Q: The target is an anti-sigma factor antagonist from Nocardia.

Target sequence: MSAIAVLQRQTDAANPDGVGPSPAHVRDQRRHYTVVRVEGELDAAVAAMFGKSLDQAVGSSTRAVVLDLRRTRFLSIRSARSLAAAKTAAAEAGVDLRLVCGRAEIERVLKITGTRPLFRFYATMQSALEG

Starting binder: MSKEEIKEFLLRLAEILEKNGYKFFAEVLREMAEDVDEEGDDDDYSMEVKISVKGGVLNIYIKLSSGAKAEFMFSKDVKKLKKEIEKLVKKFLQ

Computed backbone of the complex, before any changes:
């Protein structure tokens, strides 16, 4: 039942090659985001690969990585520790790692591992992409 | 592969994953397929697909020339999913 999807989508902002001004509305609509979605269980068997996937998403993102845990049914302590480490690494790289979570069970594991205070939780993907 | 063939591959893979109970993963692939339509009209558009099994985990990696990437990891139904997905890959990437 354990499955992880990492979607890394980088839409180039309207990046003018010249010195001219960028339209503010175009910048607001274009995002350099990576979305990581999890469906199923982040058990110990996938924890190492989950950590690597987060590291890769952070390393190839310029602004934010959004981790979508809305369909995650289980989070192991080892996977929560990988997530906390990824938040620290993202901050060092200037990348905002954001979390969308909708299950109390997942939030409890994040609290137990000391990971919960590291994140602002977003209820929807739209709010997380907006920041 | 043409952009049209890449889009069809992504949509077919989304169908496989949805039928196996992975609705969010299918949505990821459909979003990628929509991005193919929106990314330029360059005939040099390409897709890289990698499938591997390590430690009982099926890993499927997809990268589009636009820079969009998706990675899927499955620890259940590995043999079934691998067979279905490899059949699709052979159809489109031979």
């Amino acid at each position: 039942m354990s499955a992880i999807a990492v979607l890394q989508r980088q839409t180039d902002a309207a990046n003018p090659d010249g010195v001219g001004p960028s339209p503010a509305h175009v910048r607001d609509q274009r995002r350099h985001y990576t979305v990581v979605r999890v469906e199923g269980e982040l058990d110990a068997a996938v924890a190492a690969m989950f950590g690597k996937s987060l590291d890769q998403a952070v390393g190839s993102s310029t602004r934010a990585v959004v981790l979508d845990l809305r369909r995650t049914r289980f989070l192991s302590i080892r996977s929560a520790r990988s997530l906390a480490a990824a938040k620290t690494a993202a901050a060092e790289a200037g990348v905002d790692l954001r979390l969308v979570c909708g299950r109390a069970e997942i939030e409890r594991v994040l609290k137990i591992t000391g990971t919960r205070p590291l994140f602002r939780f977003y209820a929807t993907m739209q709010s997380a992409l907006e920041g | 592969m043409s952009k049209e063939e890449i889009k069809e591959f992504l949509l077919r893979l989304a169908e496989i994953l949805e039928k196996n109970g992975y609705k969010f993963f299918a949505e990821v692939l459909r979003e990628m397929a929509e991005d193919v339509d929106e990314e330029g009209d360059d005939d040099d558009y390409s897709m890289e697909v990698k499938i591997s099994v390590k430690g009982g985990v099926l890993n499927i990696y997809i990268k589009l020339s636009s820079g969009a990437k998706a990675e899927f990891m499955f620890s259940k139904d590995v043999k079934k999913l691998k067979k279905e997905i490899e059949k699709l890959v052979k159809k489109f990437l031979q």

A: All structures and binding outcomes here are computational estimates, and none has been measured.

Q: What does mutating binder tyrosine 22 to glutamine do?

A: Tyr22, in a loop, rests against target Ala3. Predicted affinity is essentially unchanged, so the parent sequence stays. Glutamine only grazes target Met1 and Ala3, while binder Ser75 gains a hydrogen bond to target Asp43.

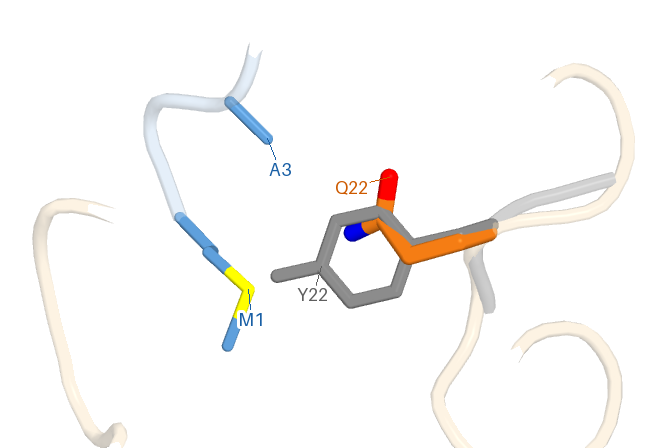
Tyrosine 22 (gray, overlaid on the new pose) to glutamine (orange), with target Met1 and Ala3 (blue). Throughout, dashed lines are the polar contacts of just the one model drawn; a bond that most other predictions lack is treated as absent in the text.

Q: And glycine 67 to asparagine?

A: Gly67, in strand 3, brushes target Gln8. Predicted affinity holds about level, and the mutation is dropped. Asparagine hardly reaches target Gln10, so it probably adds little.

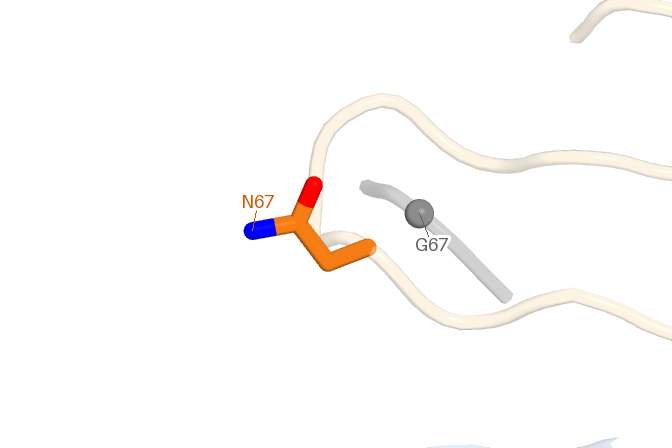
Glycine 67 to asparagine, with no target residue near enough to draw.

Q: What about alanine 70 to glycine, glutamate 71 to lysine and serine 75 to phenylalanine?

A: In strand 3, Ala70 grazes target Val6 and Leu7, while Glu71 pairs backbones with target Val6 and hydrogen-bonds to Ser53. Loop residue Ser75 hydrogen-bonds to target Ser2. Predicted affinity increases greatly, and all three mutations enter the parent sequence.

Both backbone pairings survive, and Phe75 lies against target Ser2, Ala3, Ile4, Val46 and Met49. Covering this largely nonpolar patch between strand and helix plausibly helps, though this step cannot apportion the credit.

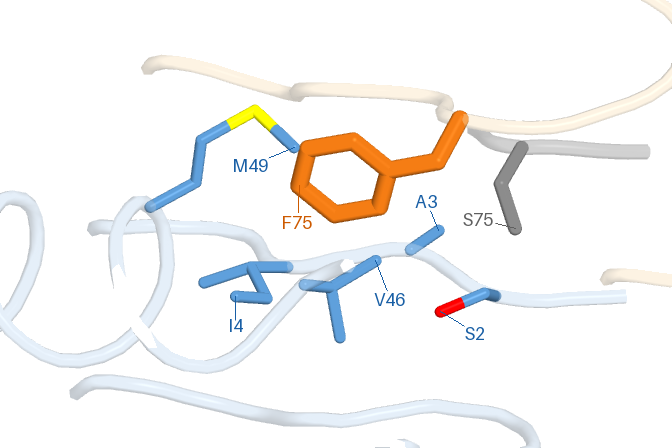
Serine 75 to phenylalanine, with target Ser2, Ala3, Ile4, Val46 and Met49.

Q: How do phenylalanine 24 to arginine, aspartate 35 to glutamate and valine 57 to methionine fare?

A: In helix 2, Phe24 contacts target Arg37, Glu39, Asp68 and Arg71, and Asp35 forms a salt bridge with target Arg9. Val57, in strand 2, skims target Met49. Predicted affinity decreases sharply. No reliable pose emerges, so contacts cannot say why.

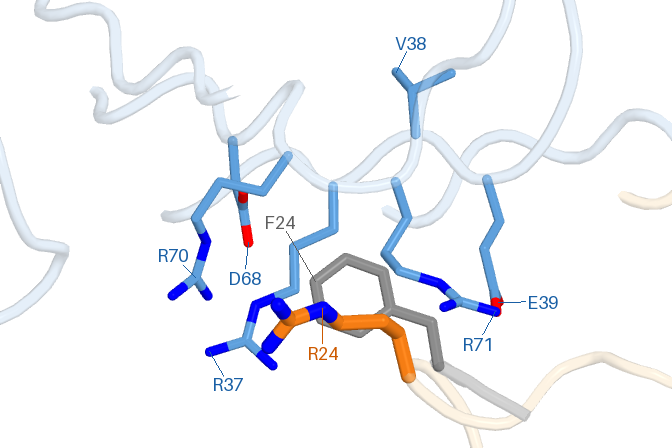
Phenylalanine 24 to arginine, with target Arg37, Glu39, Asp68 and Arg71.

Q: What happens with phenylalanine 72 to leucine?

A: Phe72, in strand 3, covers target Ala5 and Leu7. There is a large decrease in predicted affinity. Leucine keeps only Ala5, suggesting it is too small to span both neighbors on that face of the target strand.

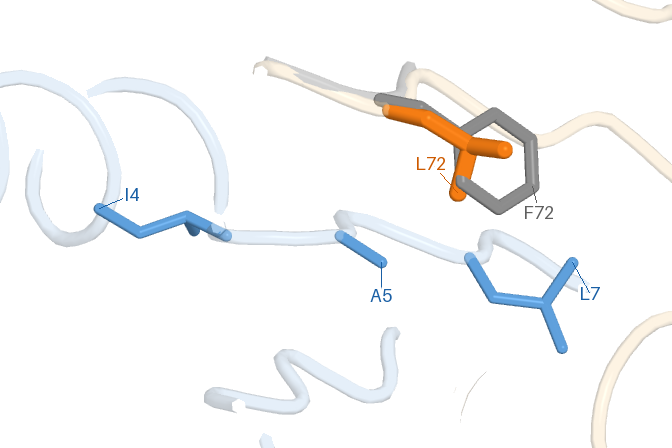
Phenylalanine 72 to leucine, with target Ile4, Ala5 and Leu7.

Q: And tyrosine 22 to tryptophan, aspartate 35 to tryptophan and lysine 71 to leucine?

A: Tyr22 now touches target Met1, Ala3 and Glu39, Asp35 bridges to target Arg9, and Lys71 pairs backbones with target Val6. Predicted affinity decreases steeply. Trp22 adds target Ser2, and Trp35 trades the salt bridge for packing against target Leu7 and Arg9, while binder Phe72 loses Leu7. Larger side chains bring new contacts here without a net benefit.

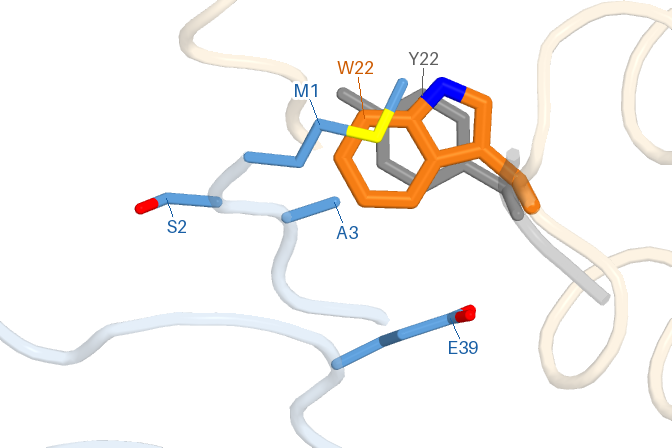
Tyrosine 22 to tryptophan, with target Met1, Ser2, Ala3 and Glu39.

Q: What about phenylalanine 24 to aspartate?

A: Phe24 lies against target Arg37, Glu39, Asp68 and Arg71, and its backbone bonds to that glutamate. Predicted affinity decreases greatly. Aspartate forms a salt bridge with target Arg71, but loses Arg37 and Asp68 and brings a like charge beside target Glu39. Although charged, this patch seems to prefer a broad ring lying across its side chains.

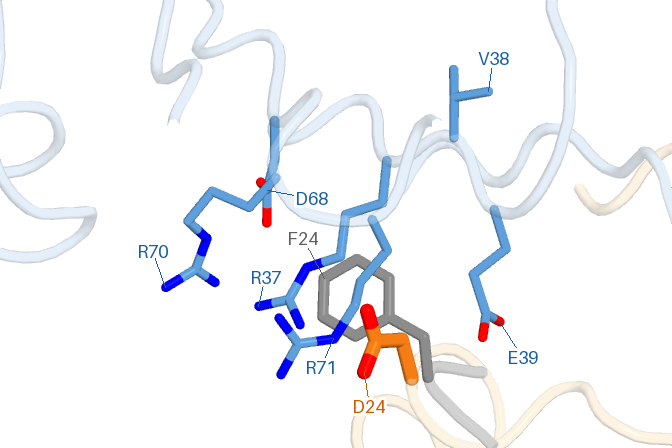
Phenylalanine 24 to aspartate, with target Arg37, Glu39, Asp68 and Arg71.

Q: What does serine 46 to proline do?

A: Ser46 sits in a loop without lasting target contact. Predicted affinity decreases. Proline also stays clear, and the salt bridge from binder Glu39 to target Arg9 disappears. Its rigid backbone may act indirectly, but local contacts offer no explanation.

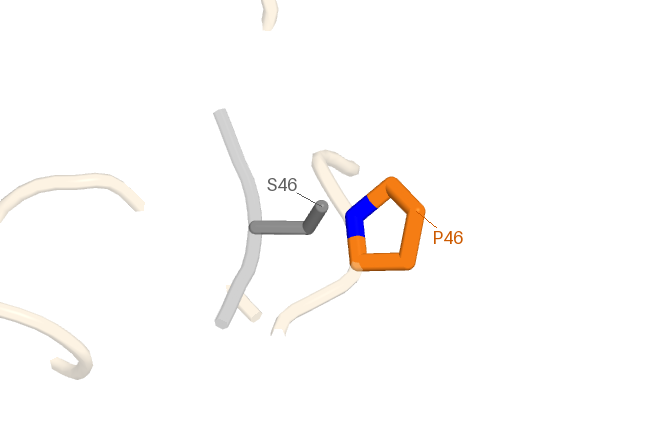
Serine 46 to proline, with no target residue near enough to draw.

Q: And phenylalanine 75 to isoleucine?

A: Phe75 pairs backbones with target Ser2 and covers Ser2, Ala3, Ile4, Val46 and Met49. This step decreases predicted affinity sharply. Isoleucine holds only Val46 and Met49 and loses the backbone bond, so being hydrophobic appears insufficient.

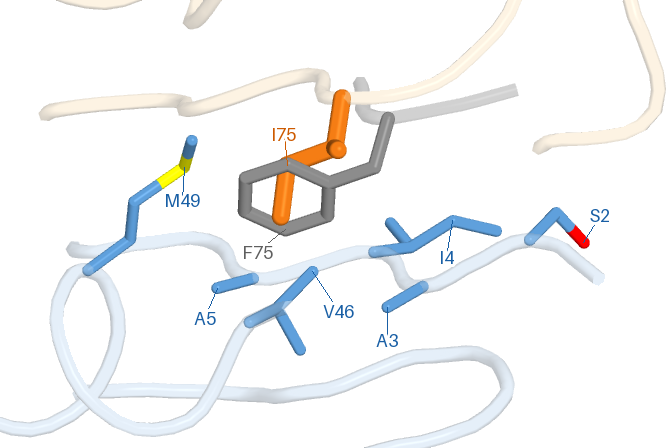
Phenylalanine 75 to isoleucine, with target Ser2 through Ala5, Val46 and Met49.

Q: How about tyrosine 22 to asparagine, glycine 70 to leucine and methionine 73 to asparagine?

A: Tyr22 contacts target Met1, Ala3 and Glu39, and Gly70 skims target Val6 and Leu7. Met73, in strand 3, meets target Ile4 through both backbone and side chain. Predicted affinity decreases greatly. Leu70 gains packing against target Leu7, but both asparagines give up packing, binder Phe72 loses Leu7, and binder Phe25 loses its backbone bond to target Glu39. Any of these losses could contribute.

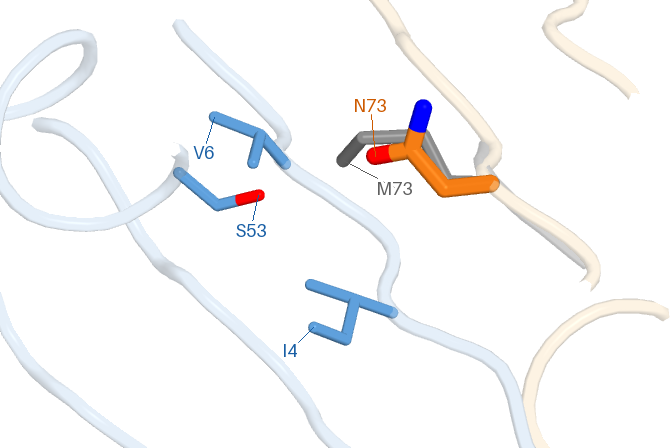
Methionine 73 to asparagine, with target Ile4, Val6 and Ser53.

Q: What about lysine 71 to leucine alone?

A: Lys71 bonds to target Val6 through its backbone. The decrease in predicted affinity is large, and the complex cannot be modelled with confidence. Leucine could make the same bond, so that contact does not explain the result.

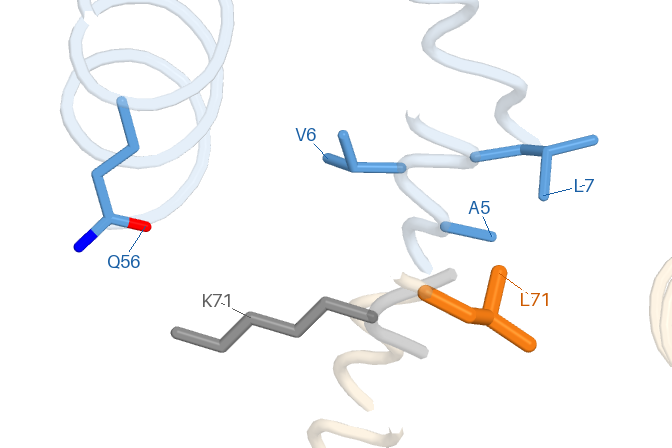
Lysine 71 to leucine, with target Ala5, Val6, Leu7 and Gln56.

Q: And lysine 69 to leucine?

A: Lys69, in strand 3, pairs backbones with target Gln8 and leans against it. Predicted affinity decreases steeply. Leucine retains both interactions, leaving the cause unclear.

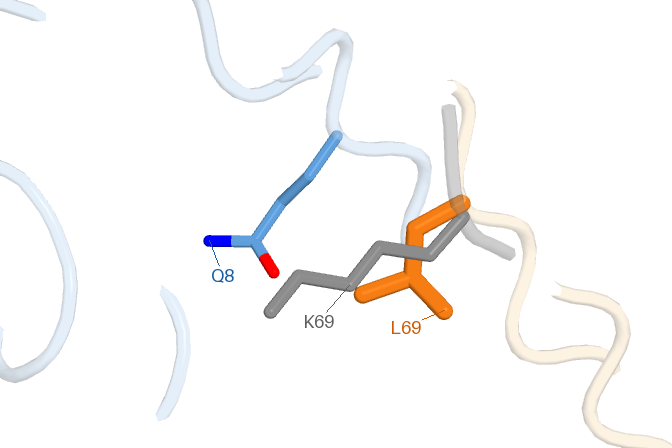
Lysine 69 to leucine, with target Gln8.

Q: What comes of phenylalanine 24 to asparagine, glycine 70 to valine and phenylalanine 75 to isoleucine?

A: Phe24 covers the target's charged patch, Gly70 grazes target Val6 and Leu7, and Phe75 spans the nonpolar patch. Together the mutations decrease predicted affinity greatly. Val70 gains packing against target Leu7, but Asn24 keeps only target Arg71, and Ile75 loses target Ala3. Binder residues 23 to 25 also lose their backbone bonds to target Glu39, which probably loosens helix 2.

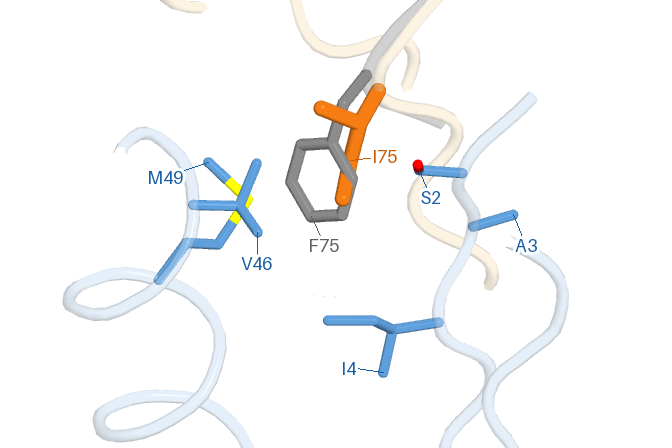
Phenylalanine 75 to isoleucine, with target Ser2, Ala3, Ile4, Val46 and Met49.

Q: And tyrosine 22 to isoleucine, phenylalanine 24 to aspartate and glycine 67 to leucine?

A: Tyr22 touches target Met1, Ala3 and Glu39, Phe24 covers the charged patch, and Gly67 brushes target Gln8 through Gln10. Predicted affinity decreases sharply. The binder's placement is uncertain, though Asp24 is a likely contributor, given its effect alone.

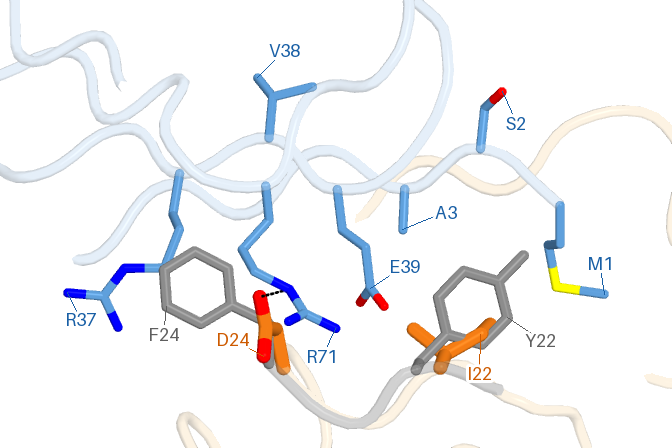
Phenylalanine 24 to aspartate and tyrosine 22 to isoleucine, with target Met1, Ala3, Arg37, Glu39 and Arg71.

Q: What about valine 28 to threonine?

A: Val28, in helix 2, rests against target Leu7 and Arg37. Predicted affinity increases greatly, and Thr28 joins the parent sequence. Threonine keeps the Leu7 contact and hydrogen-bonds to Arg37. Similar in shape to valine, it likely suits this boundary by offering a methyl to the leucine and a hydroxyl to the arginine.

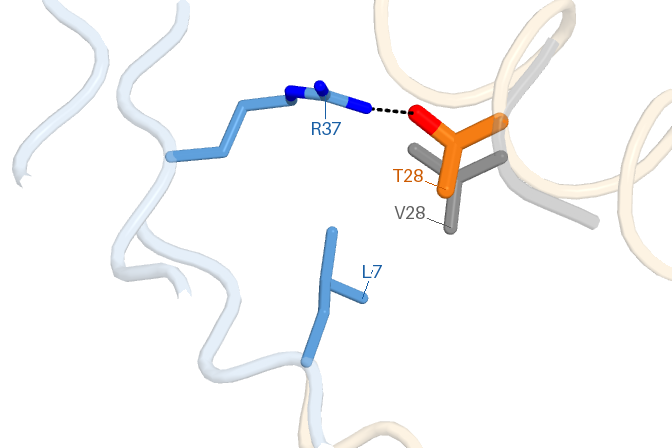
Valine 28 to threonine, with target Leu7 and Arg37.

Q: What does phenylalanine 24 to asparagine do in this parent sequence?

A: Phe24 still contacts target Arg37, Glu39, Asp68 and Arg71. A large decrease in predicted affinity follows. Asparagine keeps the backbone bond to target Glu39 but packs only against Arg71, again suggesting that the ring's breadth matters.

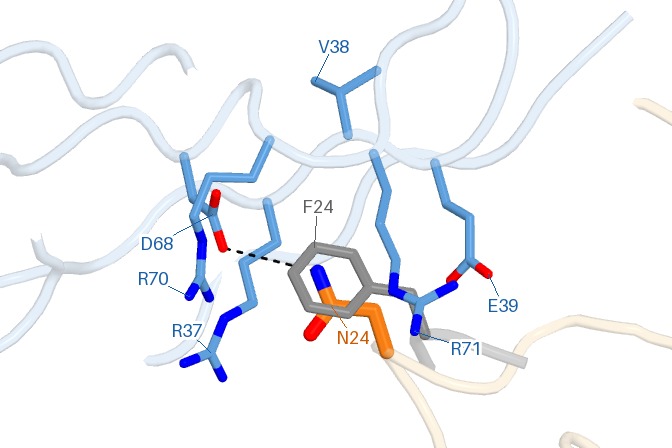
Phenylalanine 24 to asparagine, with target Arg37, Glu39, Asp68 and Arg71.

Q: How about phenylalanine 25 to arginine, glutamate 38 to tyrosine and phenylalanine 75 to leucine?

A: In helix 2, Phe25 spans target Ala3 through Ala5 and Arg37 through Glu39, while Glu38 just reaches target Arg27. Phe75 covers the nonpolar patch. Predicted affinity decreases steeply, with no dependable pose. Burying a charge at position 25 could be costly, but that mutation is not isolated.

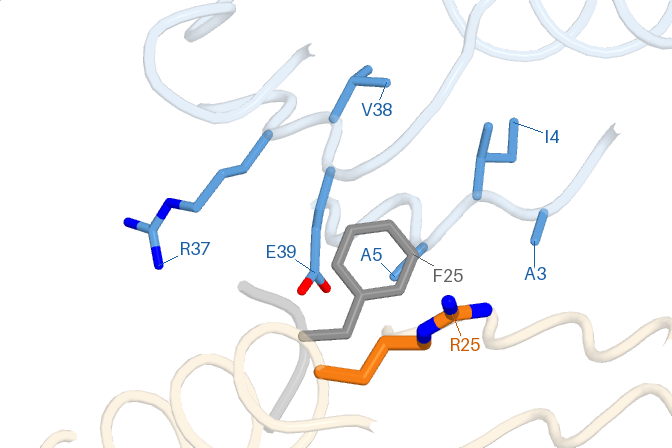
Phenylalanine 25 to arginine, with target Ala3 through Ala5 and Arg37 through Glu39.

Q: And phenylalanine 75 to isoleucine with Thr28 in place?

A: Phe75 touches target Ser2, Ala3, Ile4, Val46 and Met49. Again, predicted affinity decreases greatly. This time isoleucine keeps the backbone bond to Ser2 yet still loses Ala3 and Ile4, which points to lost packing as the shared cause.

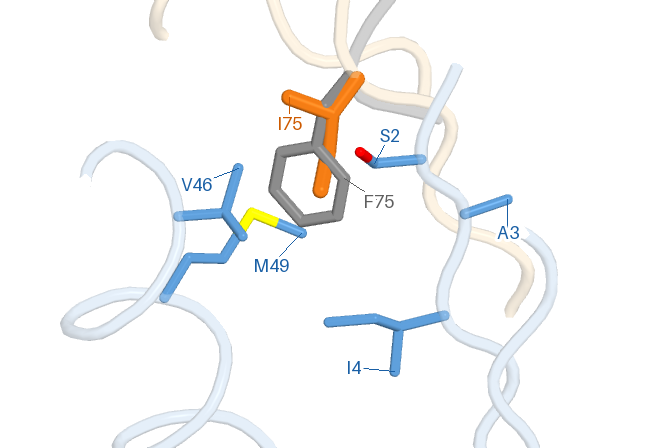
Phenylalanine 75 to isoleucine, with target Ser2, Ala3, Ile4, Val46 and Met49.

Q: What about lysine 69 to asparagine, methionine 73 to leucine and phenylalanine 75 to histidine?

A: Lys69 leans on target Gln8, Met73 on target Ile4, and Phe75 on the nonpolar patch. Predicted affinity decreases sharply. Asn69 and Leu73 keep their backbone bonds but lose that packing, with leucine shifting to target Met49. His75 reaches only target Ser2 and Val46. Thinner coverage of the target strand may be responsible.

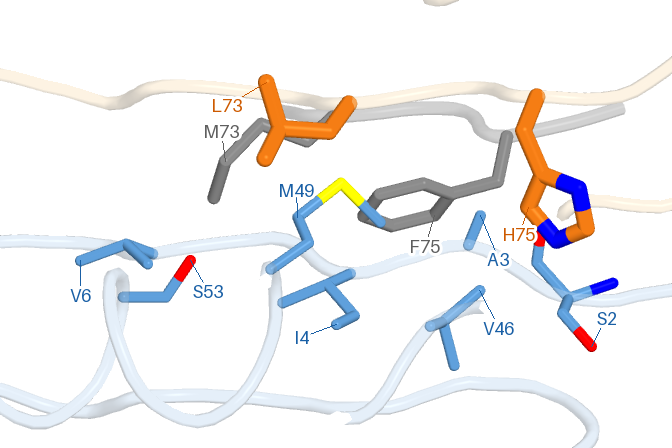
Phenylalanine 75 to histidine and methionine 73 to leucine, with target Ser2, Ile4, Val46 and Met49.

Q: Which design is best overall?

A: It carries valine 28 to threonine, alanine 70 to glycine, glutamate 71 to lysine and serine 75 to phenylalanine. Its predicted affinity is far above the starting binder's, and its interface is modelled confidently.

Final binder: MSKEEIKEFLLRLAEILEKNGYKFFAETLREMAEDVDEEGDDDDYSMEVKISVKGGVLNIYIKLSSGAKGKFMFFKDVKKLKKEIEKLVKKFLQ

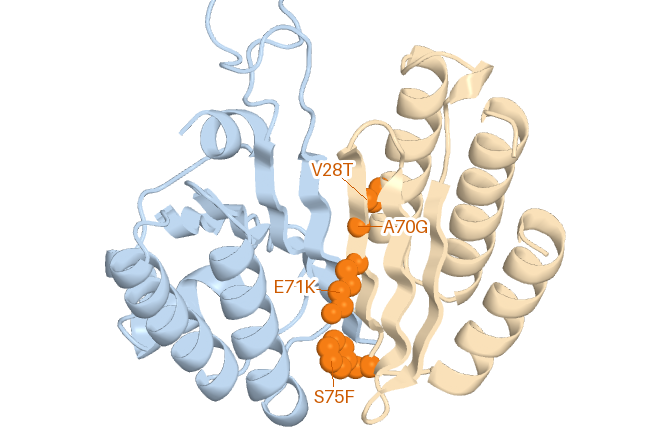
The final complex, with the target pale blue, the binder pale orange and side chains that differ from the start as orange spheres.

Q: What does this target want from a binder?

A: The predictions favor a binder strand whose backbone, at positions 67, 69, 71, 73 and 75, pairs with target Gln10, Gln8, Val6, Ile4 and Ser2. Beside it, the backbone at the start of helix 2 bonds to target Glu39.

They also favor broad aromatic side chains on the binder: Phe75 between the target's strand and helix, Phe72 across target Ala5 and Leu7, and Phe24 over the charged patch. Binder Phe25 and Met73 add nonpolar packing, though neither is mutated alone. Position 28 does better with threonine, which can both pack and hydrogen-bond.

The predictions argue against shrinking the rings at 72 and 75 to aliphatic side chains, putting small polar residues at 24, or placing proline at 46. They also prefer lysine to leucine at 69 and 71, for reasons the contacts do not reveal.